# Fitting a nanobody to a nucleotide-binding cleft

A cleft lined with both polar and hydrophobic groups poses a chemical problem: a binder must fill it while replacing the hydrogen bonds of the water it displaces. The target here, a probable nicotinate-nucleotide adenylyltransferase from Pseudomonadota, presented histidines, hydroxyls and basic side chains beside a largely nonpolar floor of strands. All structures and effects on binding were computed, not measured.

Target sequence: MQTIGLLGGTFNPIHFGHLRMAQELADSLSLSAVKFIPSANPPHKPPPQVSSEHRSAMVQLAITGNSQFQFDGRELSRAGASYTVETLESLRDEFGDSASLILIMGSDAFTKLNTWHRWQELIQLCHIALVQRPASTNKESLTKELETFLHNHYTEHVEDLHESSAGLITMQAITPLEISSTAIRQALQLKHSARYLMPENVLDYIAAKQLFSAVSA

Starting nanobody: QVQLVESGGGLVQAGGSLRLSCAASGAISRDFEMTWFRQAPGKEREFVAAVVWGGPETTYLPSVKGRFTISRDNAKNTVYLQMSSLKPEDTAVYYCGGGYDDDVGAGEGFLYWGQGTQVTVSS

A model of the two together, with the target as the first chain:
Amino acid sequence: MQTIGLLGGTFNPIHFGHLRMAQELADSLSLSAVKFIPSANPPHKPPPQVSSEHRSAMVQLAITGNSQFQFDGRELSRAGASYTVETLESLRDEFGDSASLILIMGSDAFTKLNTWHRWQELIQLCHIALVQRPASTNKESLTKELETFLHNHYTEHVEDLHESSAGLITMQAITPLEISSTAIRQALQLKHSARYLMPENVLDYIAAKQLFSAVSA
Amino acid sequence: QVQLVESGGGLVQAGGSLRLSCAASGAISRDFEMTWFRQAPGKEREFVAAVVWGGPETTYLPSVKGRFTISRDNAKNTVYLQMSSLKPEDTAVYYCGGGYDDDVGAGEGFLYWGQGTQVTVSS
Repeated sequence: MQTIGLLGGTFNPIHFGHLRMAQELADSLSLSAVKFIPSANPPHKPPPQVSSEHRSAMVQLAITGNSQFQFDGRELSRAGASYTVETLESLRDEFGDSASLILIMGSDAFTKLNTWHRWQELIQLCHIALVQRPASTNKESLTKELETFLHNHYTEHVEDLHESSAGLITMQAITPLEISSTAIRQALQLKHSARYLMPENVLDYIAAKQLFSAVSA
Repeated sequence: QVQLVESGGGLVQAGGSLRLSCAASGAISRDFEMTWFRQAPGKEREFVAAVVWGGPETTYLPSVKGRFTISRDNAKNTVYLQMSSLKPEDTAVYYCGGGYDDDVGAGEGFLYWGQGTQVTVSS
């Protein structure tokens, strides 16, 4: 069946770390497509300084030329807090049972999954692909509840994700890239270049719109 | 694992000042973002101010900009919220939250929260 990776994030800005992660997962999981889904107002994060319109434009520029990558703006038109379960419900309503939906999630974020709004419903709406981020100095252990949840849904076989629409968890390793939106924003505020950290058309857009402009130091 | 502990709340007259502290224990990196939120009774949790651990980036709720200043002391793993010109509408439990903004698939916000500290501004 059609298999669609779901890559949520603020993308403030999007960079090669995001793009390479999406491509590696598309390859290793044999995905039909990857949807980039910018968040508007994550319920427990600072609001992005750059508007959702600009962040969306940068995502669309960054994925230009890759037919596997799609922009999906559904969270940006929603009022209030952005809850993952609502995004997944909307996607499942669109695709029914005809598509395998694969929520891409950092393994550190998974350690807190049971604190997310209506978290127990997520696995009924999608599969989950856990991604190990670059080496961290802080390792989180799973609660007993999440250990049991992981054990009950885990598969070592990527092909299983193609045979059902939802319900499974897999672990995927990616090539660690030390690229972050936070480091990029800090560099731009210092009038340092972000060249080679993102596609040229995104860099040009940032310059043309004067995004992340330096504050007098 | 990271643990966050707030302190510095209390009762203050309108127009007064308070300084909140959020001490972090555990390993954190330059990209870690420390954020103050507040929640008044019967209301949703509201963003107040944030600072990135390794750099100068700060963000403020518009209604507190110019009155509140967020700062950090990296040697003490501590973030401060200096609140001045306090108003009765600033009365809330203030929470310190923390995490990484750039986490793909992080979903619904920061991974680490403190217990909260009460701030009460009397008229």

Numbering runs sequentially along each chain, without an antibody scheme. The nanobody's CDR3 loop reached into the cleft, while its framework residues F37 and F47 rested against the target's H44–P47 loop. Each mutant was made from, and compared with, the best design so far, called the template.

1. Changing D to S at position 102, in CDR3, was predicted to weaken binding. The aspartate had hydrogen-bonded to target H15, H18 and S181, including the S181 backbone, whereas serine bonded to target R133. New bonds from binder D101 to target T182 apparently did not make up for the lost network.

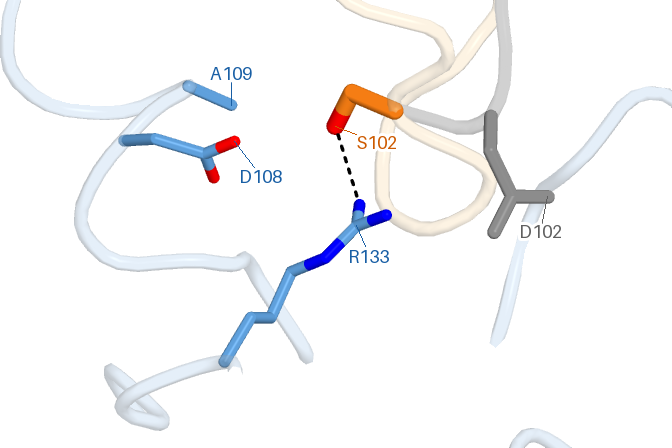
D to S at position 102 near target D108, A109 and R133, with the old binder overlaid on the new pose (old side chain gray, new orange, target residues blue). Throughout, dashed lines are the polar contacts of just the one model drawn; the description keeps to bonds found in a majority of the models.

2. With D to Q at position 102, predicted binding was weaker. Glutamine only grazed target K45 and A109, and the neighboring binder D103 took over bonding to H15 and H18. Together with the serine result, this suggested that polarity alone could not replace a short, charged side chain.

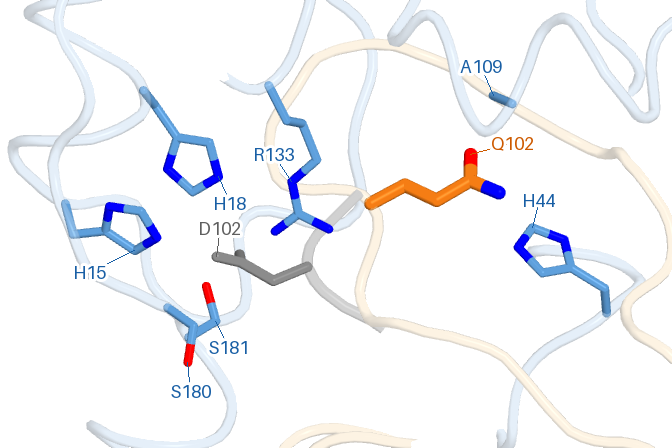
D to Q at position 102, with target residues including H15, H18 and S181.

3. The edits T to V at position 59, in CDR2, and D to N at position 102 were predicted to destabilize the complex greatly. Valine lacked the hydroxyl of T59, which had bonded to target Q49, and asparagine lacked aspartate's charge. No reliable pose emerged, and the two effects could not be separated.

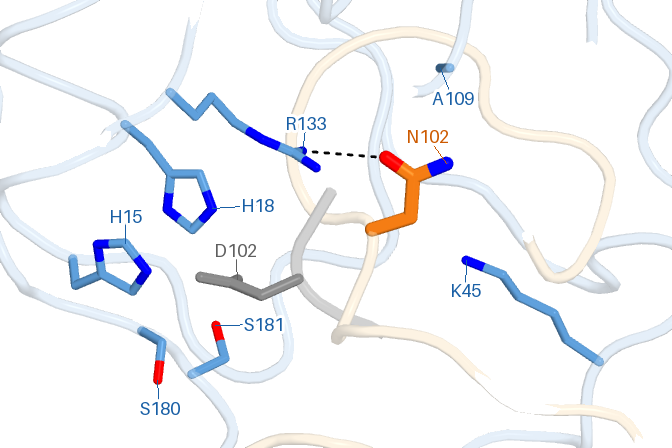
D to N at position 102, shown with target H15, H18, K45 and S181.

4. Changing G to P at position 55, in CDR2, left predicted binding about the same. Glycine had brushed target Q186, while proline lay against S213 and A214 near the target's C terminus. Binder F110 also lost its contact with target P46. The edit was not kept.

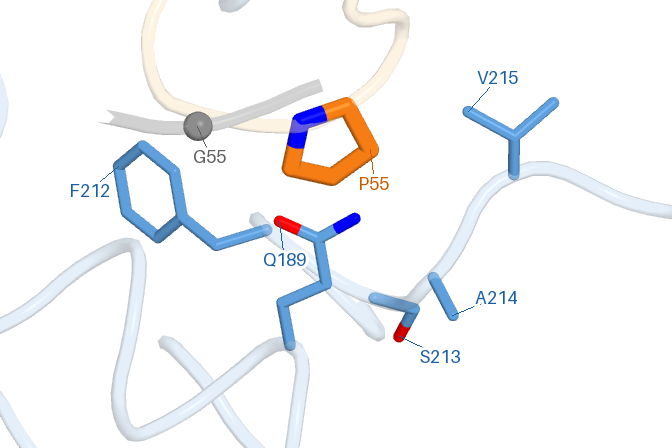
G to P at position 55 near target S213 and A214, with the old binder overlaid on the new pose.

5. Combining E to A at position 57, in CDR2, with G to A at position 105, in CDR3, made little difference to predicted stability. The salt bridge from E57 to target R185 disappeared, and A105 met target M105 on the cleft floor. The effects may have been small or may have cancelled, and the template was retained.

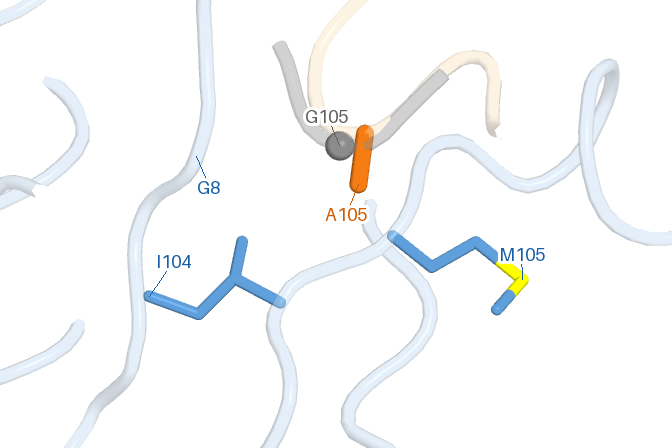
G to A at position 105 beside target G8, I104 and M105.

6. After T to H at position 58, in CDR2, predicted binding was essentially unchanged. A backbone hydrogen bond to target Q49 was lost, histidine scarcely reached target S216, and binder V52 gained contact with target Q186. This edit was also set aside.

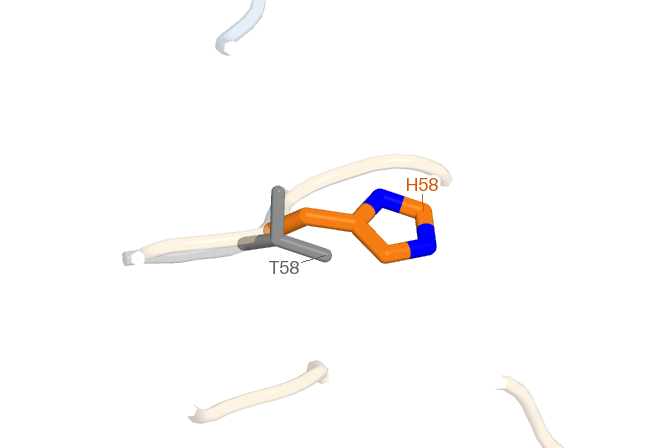
T to H at position 58, with no target residue close enough to draw.

7. The CDR3 edits E to R at position 108 and Y to Q at position 112 were predicted to weaken binding. Glutamate had nestled among target P43, Y83 and W116, bonding to the backbones of T84 and H117. Arginine, a hydrogen-bond donor replacing an acceptor, merely skimmed W116. Position 112 stayed at the fringe of target K112, so losing glutamate was the likelier cause, though it was not isolated.

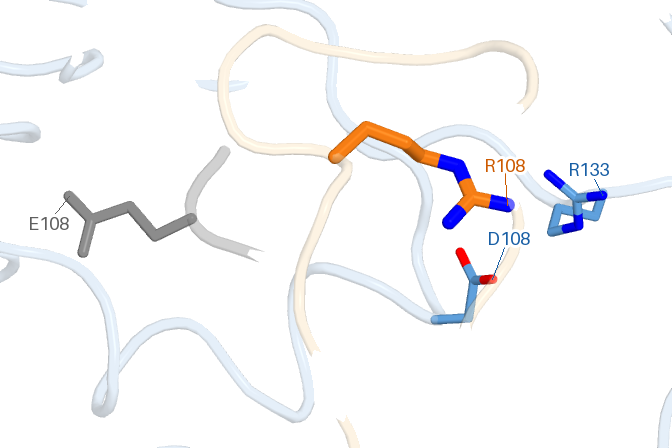
E to R at position 108 near target D108 and R133, with the old binder overlaid on the new pose.

8. With A to G at position 27, in CDR1, and D to R at position 102, predicted binding was far weaker. The complex could not be modelled reliably. Because binder A27 had made no consistent contact, suspicion fell on the long, positive arginine replacing aspartate beside the target's histidines.

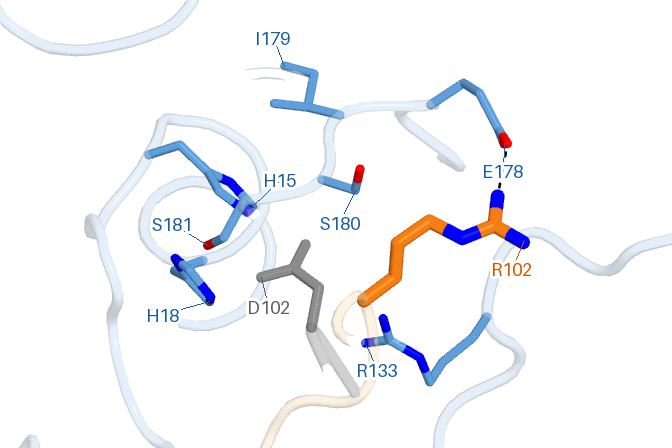
D to R at position 102, with target residues including H15, H18 and R133.

9. Pairing G to A at position 105 with Y to F at position 112 was predicted to destabilize the complex. Alanine touched target I104 and M105 and formed a backbone bond with G106. Phenylalanine met target E140, while binder F110 lost contact with target P46. These mostly added contacts did not readily explain the result.

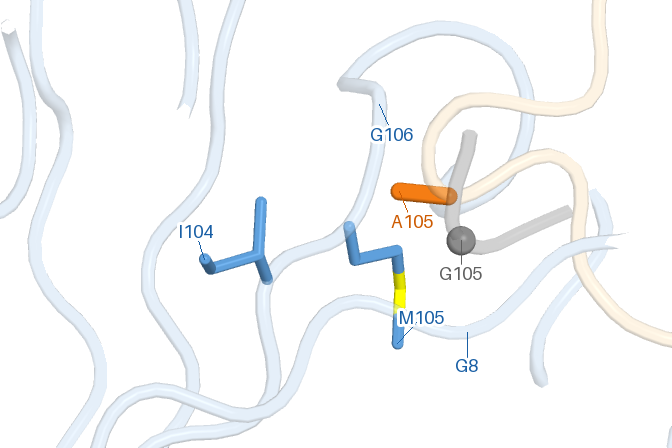
G to A at position 105 among target G8, I104, M105 and G106.

10. Changing A to H at position 106, in CDR3, was predicted to strengthen binding, and this mutant became the template. Alanine had made only glancing contacts. Histidine fitted against target G8, I37, T84 and L103, hydrogen-bonding to E75 and, through its backbone, to T84. Its ring probably filled unused space while satisfying polar groups within the cleft.

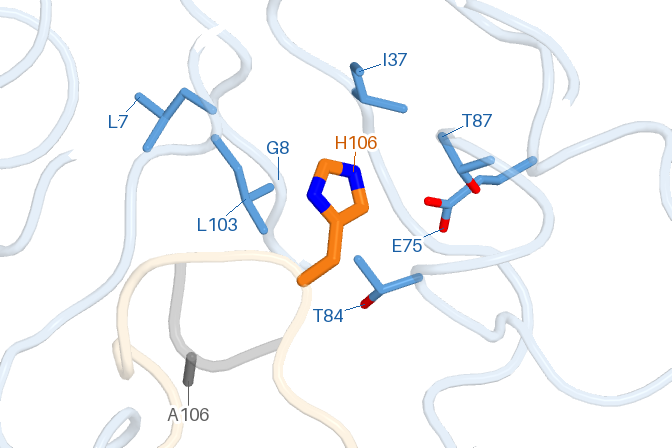
A to H at position 106 among target G8, I37, E75, T84 and L103, with the old binder overlaid on the new pose.

11. Predicted binding was weaker after V to S at position 104, in CDR3. Serine preserved the backbone bond to target G106 and the contact with R133, but lost valine's packing against target M21, I104, M105 and V131. A hydroxyl was probably a poor match for these hydrophobic surroundings.

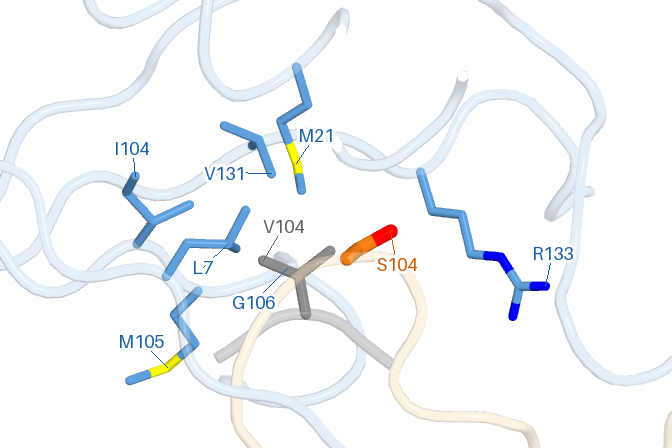
V to S at position 104, with target M21, I104, M105, V131 and R133.

12. Together, E to I at position 33, in CDR1, and L to P at position 111, in CDR3, were predicted to stabilize the complex, and both were carried forward. Position 33 remained in only light contact with the target. Proline rested on target K112, whereas leucine had met D108 and A109, and binder F110 gained a backbone bond with target H44. Proline may have restrained the loop favorably, but neither edit was tested alone.

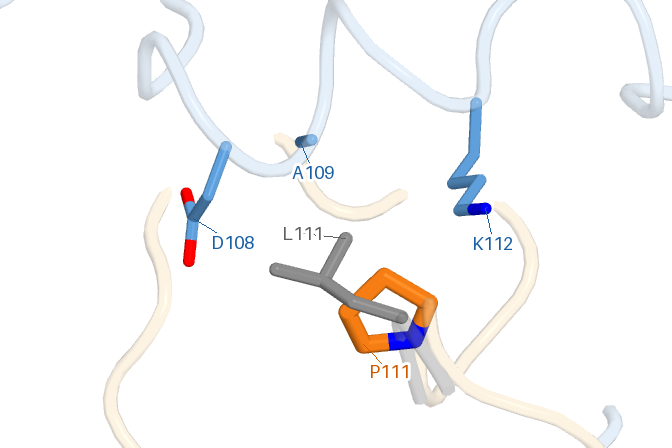
L to P at position 111 beside target D108, A109 and K112.

13. The CDR3 edits V to G at position 104 and G to M at position 107 gave stronger predicted binding and joined the template. Glycine gave up valine's hydrophobic contacts but kept the backbone bond to target G106. Position 107, previously almost unengaged, now lay against target A109 and bonded through its backbone to K45. Binder D101 exchanged target K45 for S181 and T182, while binder D102 lost its bond to H15. Unlike serine, glycine brought no hydroxyl to bury and may have let the loop resettle, although methionine could instead have outweighed a loss at 104.

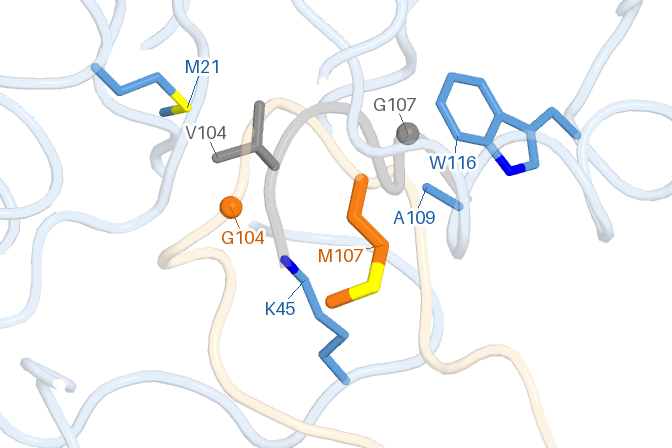
V to G at position 104 and G to M at position 107 with target M21, K45, A109 and W116, the old binder overlaid on the new pose.

14. Changing D to R at position 101, in CDR3, was predicted to weaken binding severely. Aspartate had formed a salt bridge with target R185 and hydrogen bonds to the side chain and backbone of T182. The mutant yielded no dependable pose, but losing these bonds and bringing two positive charges together offered a plausible explanation.

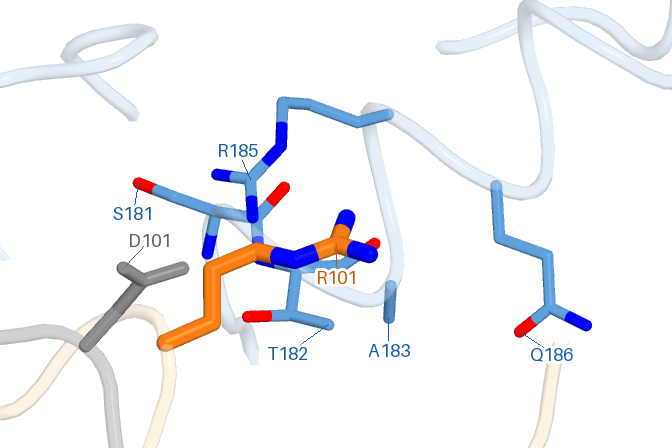
D to R at position 101 near target S181, T182 and R185, with the mutant overlaid on the template's pose.

15. The edit P to D at position 56, in CDR2, had no appreciable effect on predicted binding and was not retained. Both residues only brushed target Q186, consistent with a peripheral position.

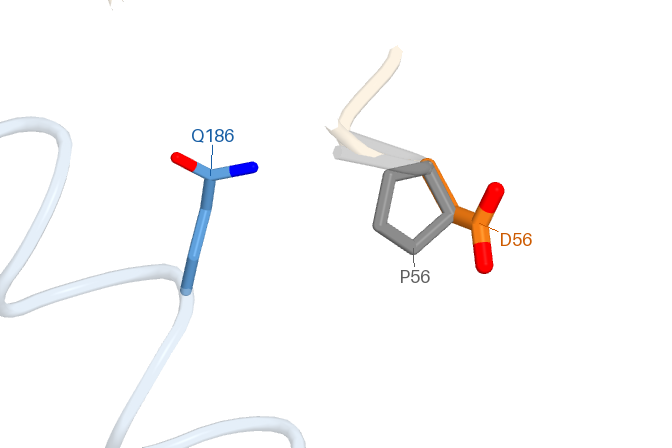
P to D at position 56 beside target Q186.

The best design was mutant 13, whose predicted binding was far stronger than that of the starting nanobody. It carried I33, G104, H106, M107 and P111, and its interface was modelled with confidence.

Final nanobody: QVQLVESGGGLVQAGGSLRLSCAASGAISRDFIMTWFRQAPGKEREFVAAVVWGGPETTYLPSVKGRFTISRDNAKNTVYLQMSSLKPEDTAVYYCGGGYDDDGGHMEGFPYWGQGTQVTVSS

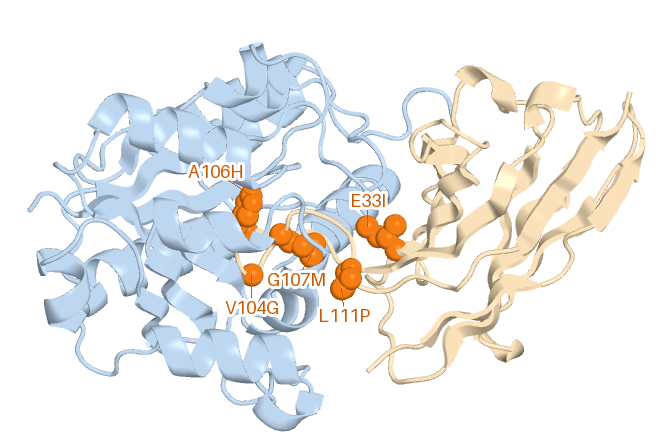
The final complex, with the target pale blue, the binder pale orange and side chains that differ from the start as orange spheres.

The predictions favored a CDR3 that brought acidic side chains to the cleft's polar groups. In the final model, binder D101 engaged target T182 and R185, D102 had shifted to target T10 and K45, and D103 bonded to target H15 and S181. Binder E108 reached the target backbone at T84 and H117, while the aromatic F37, F47, F110 and W113 covered the target's H44–P47 loop.

They also favored a space-filling, hydrogen-bonding histidine at binder position 106, with I33 and P111, and G104 and M107, supported only as pairs. They argued against neutral replacements at 102, serine at 104 and charge reversal at 101, and probably against reversal at 102 and 108. The edits tried at positions 55 to 58 offered no evident predicted gain.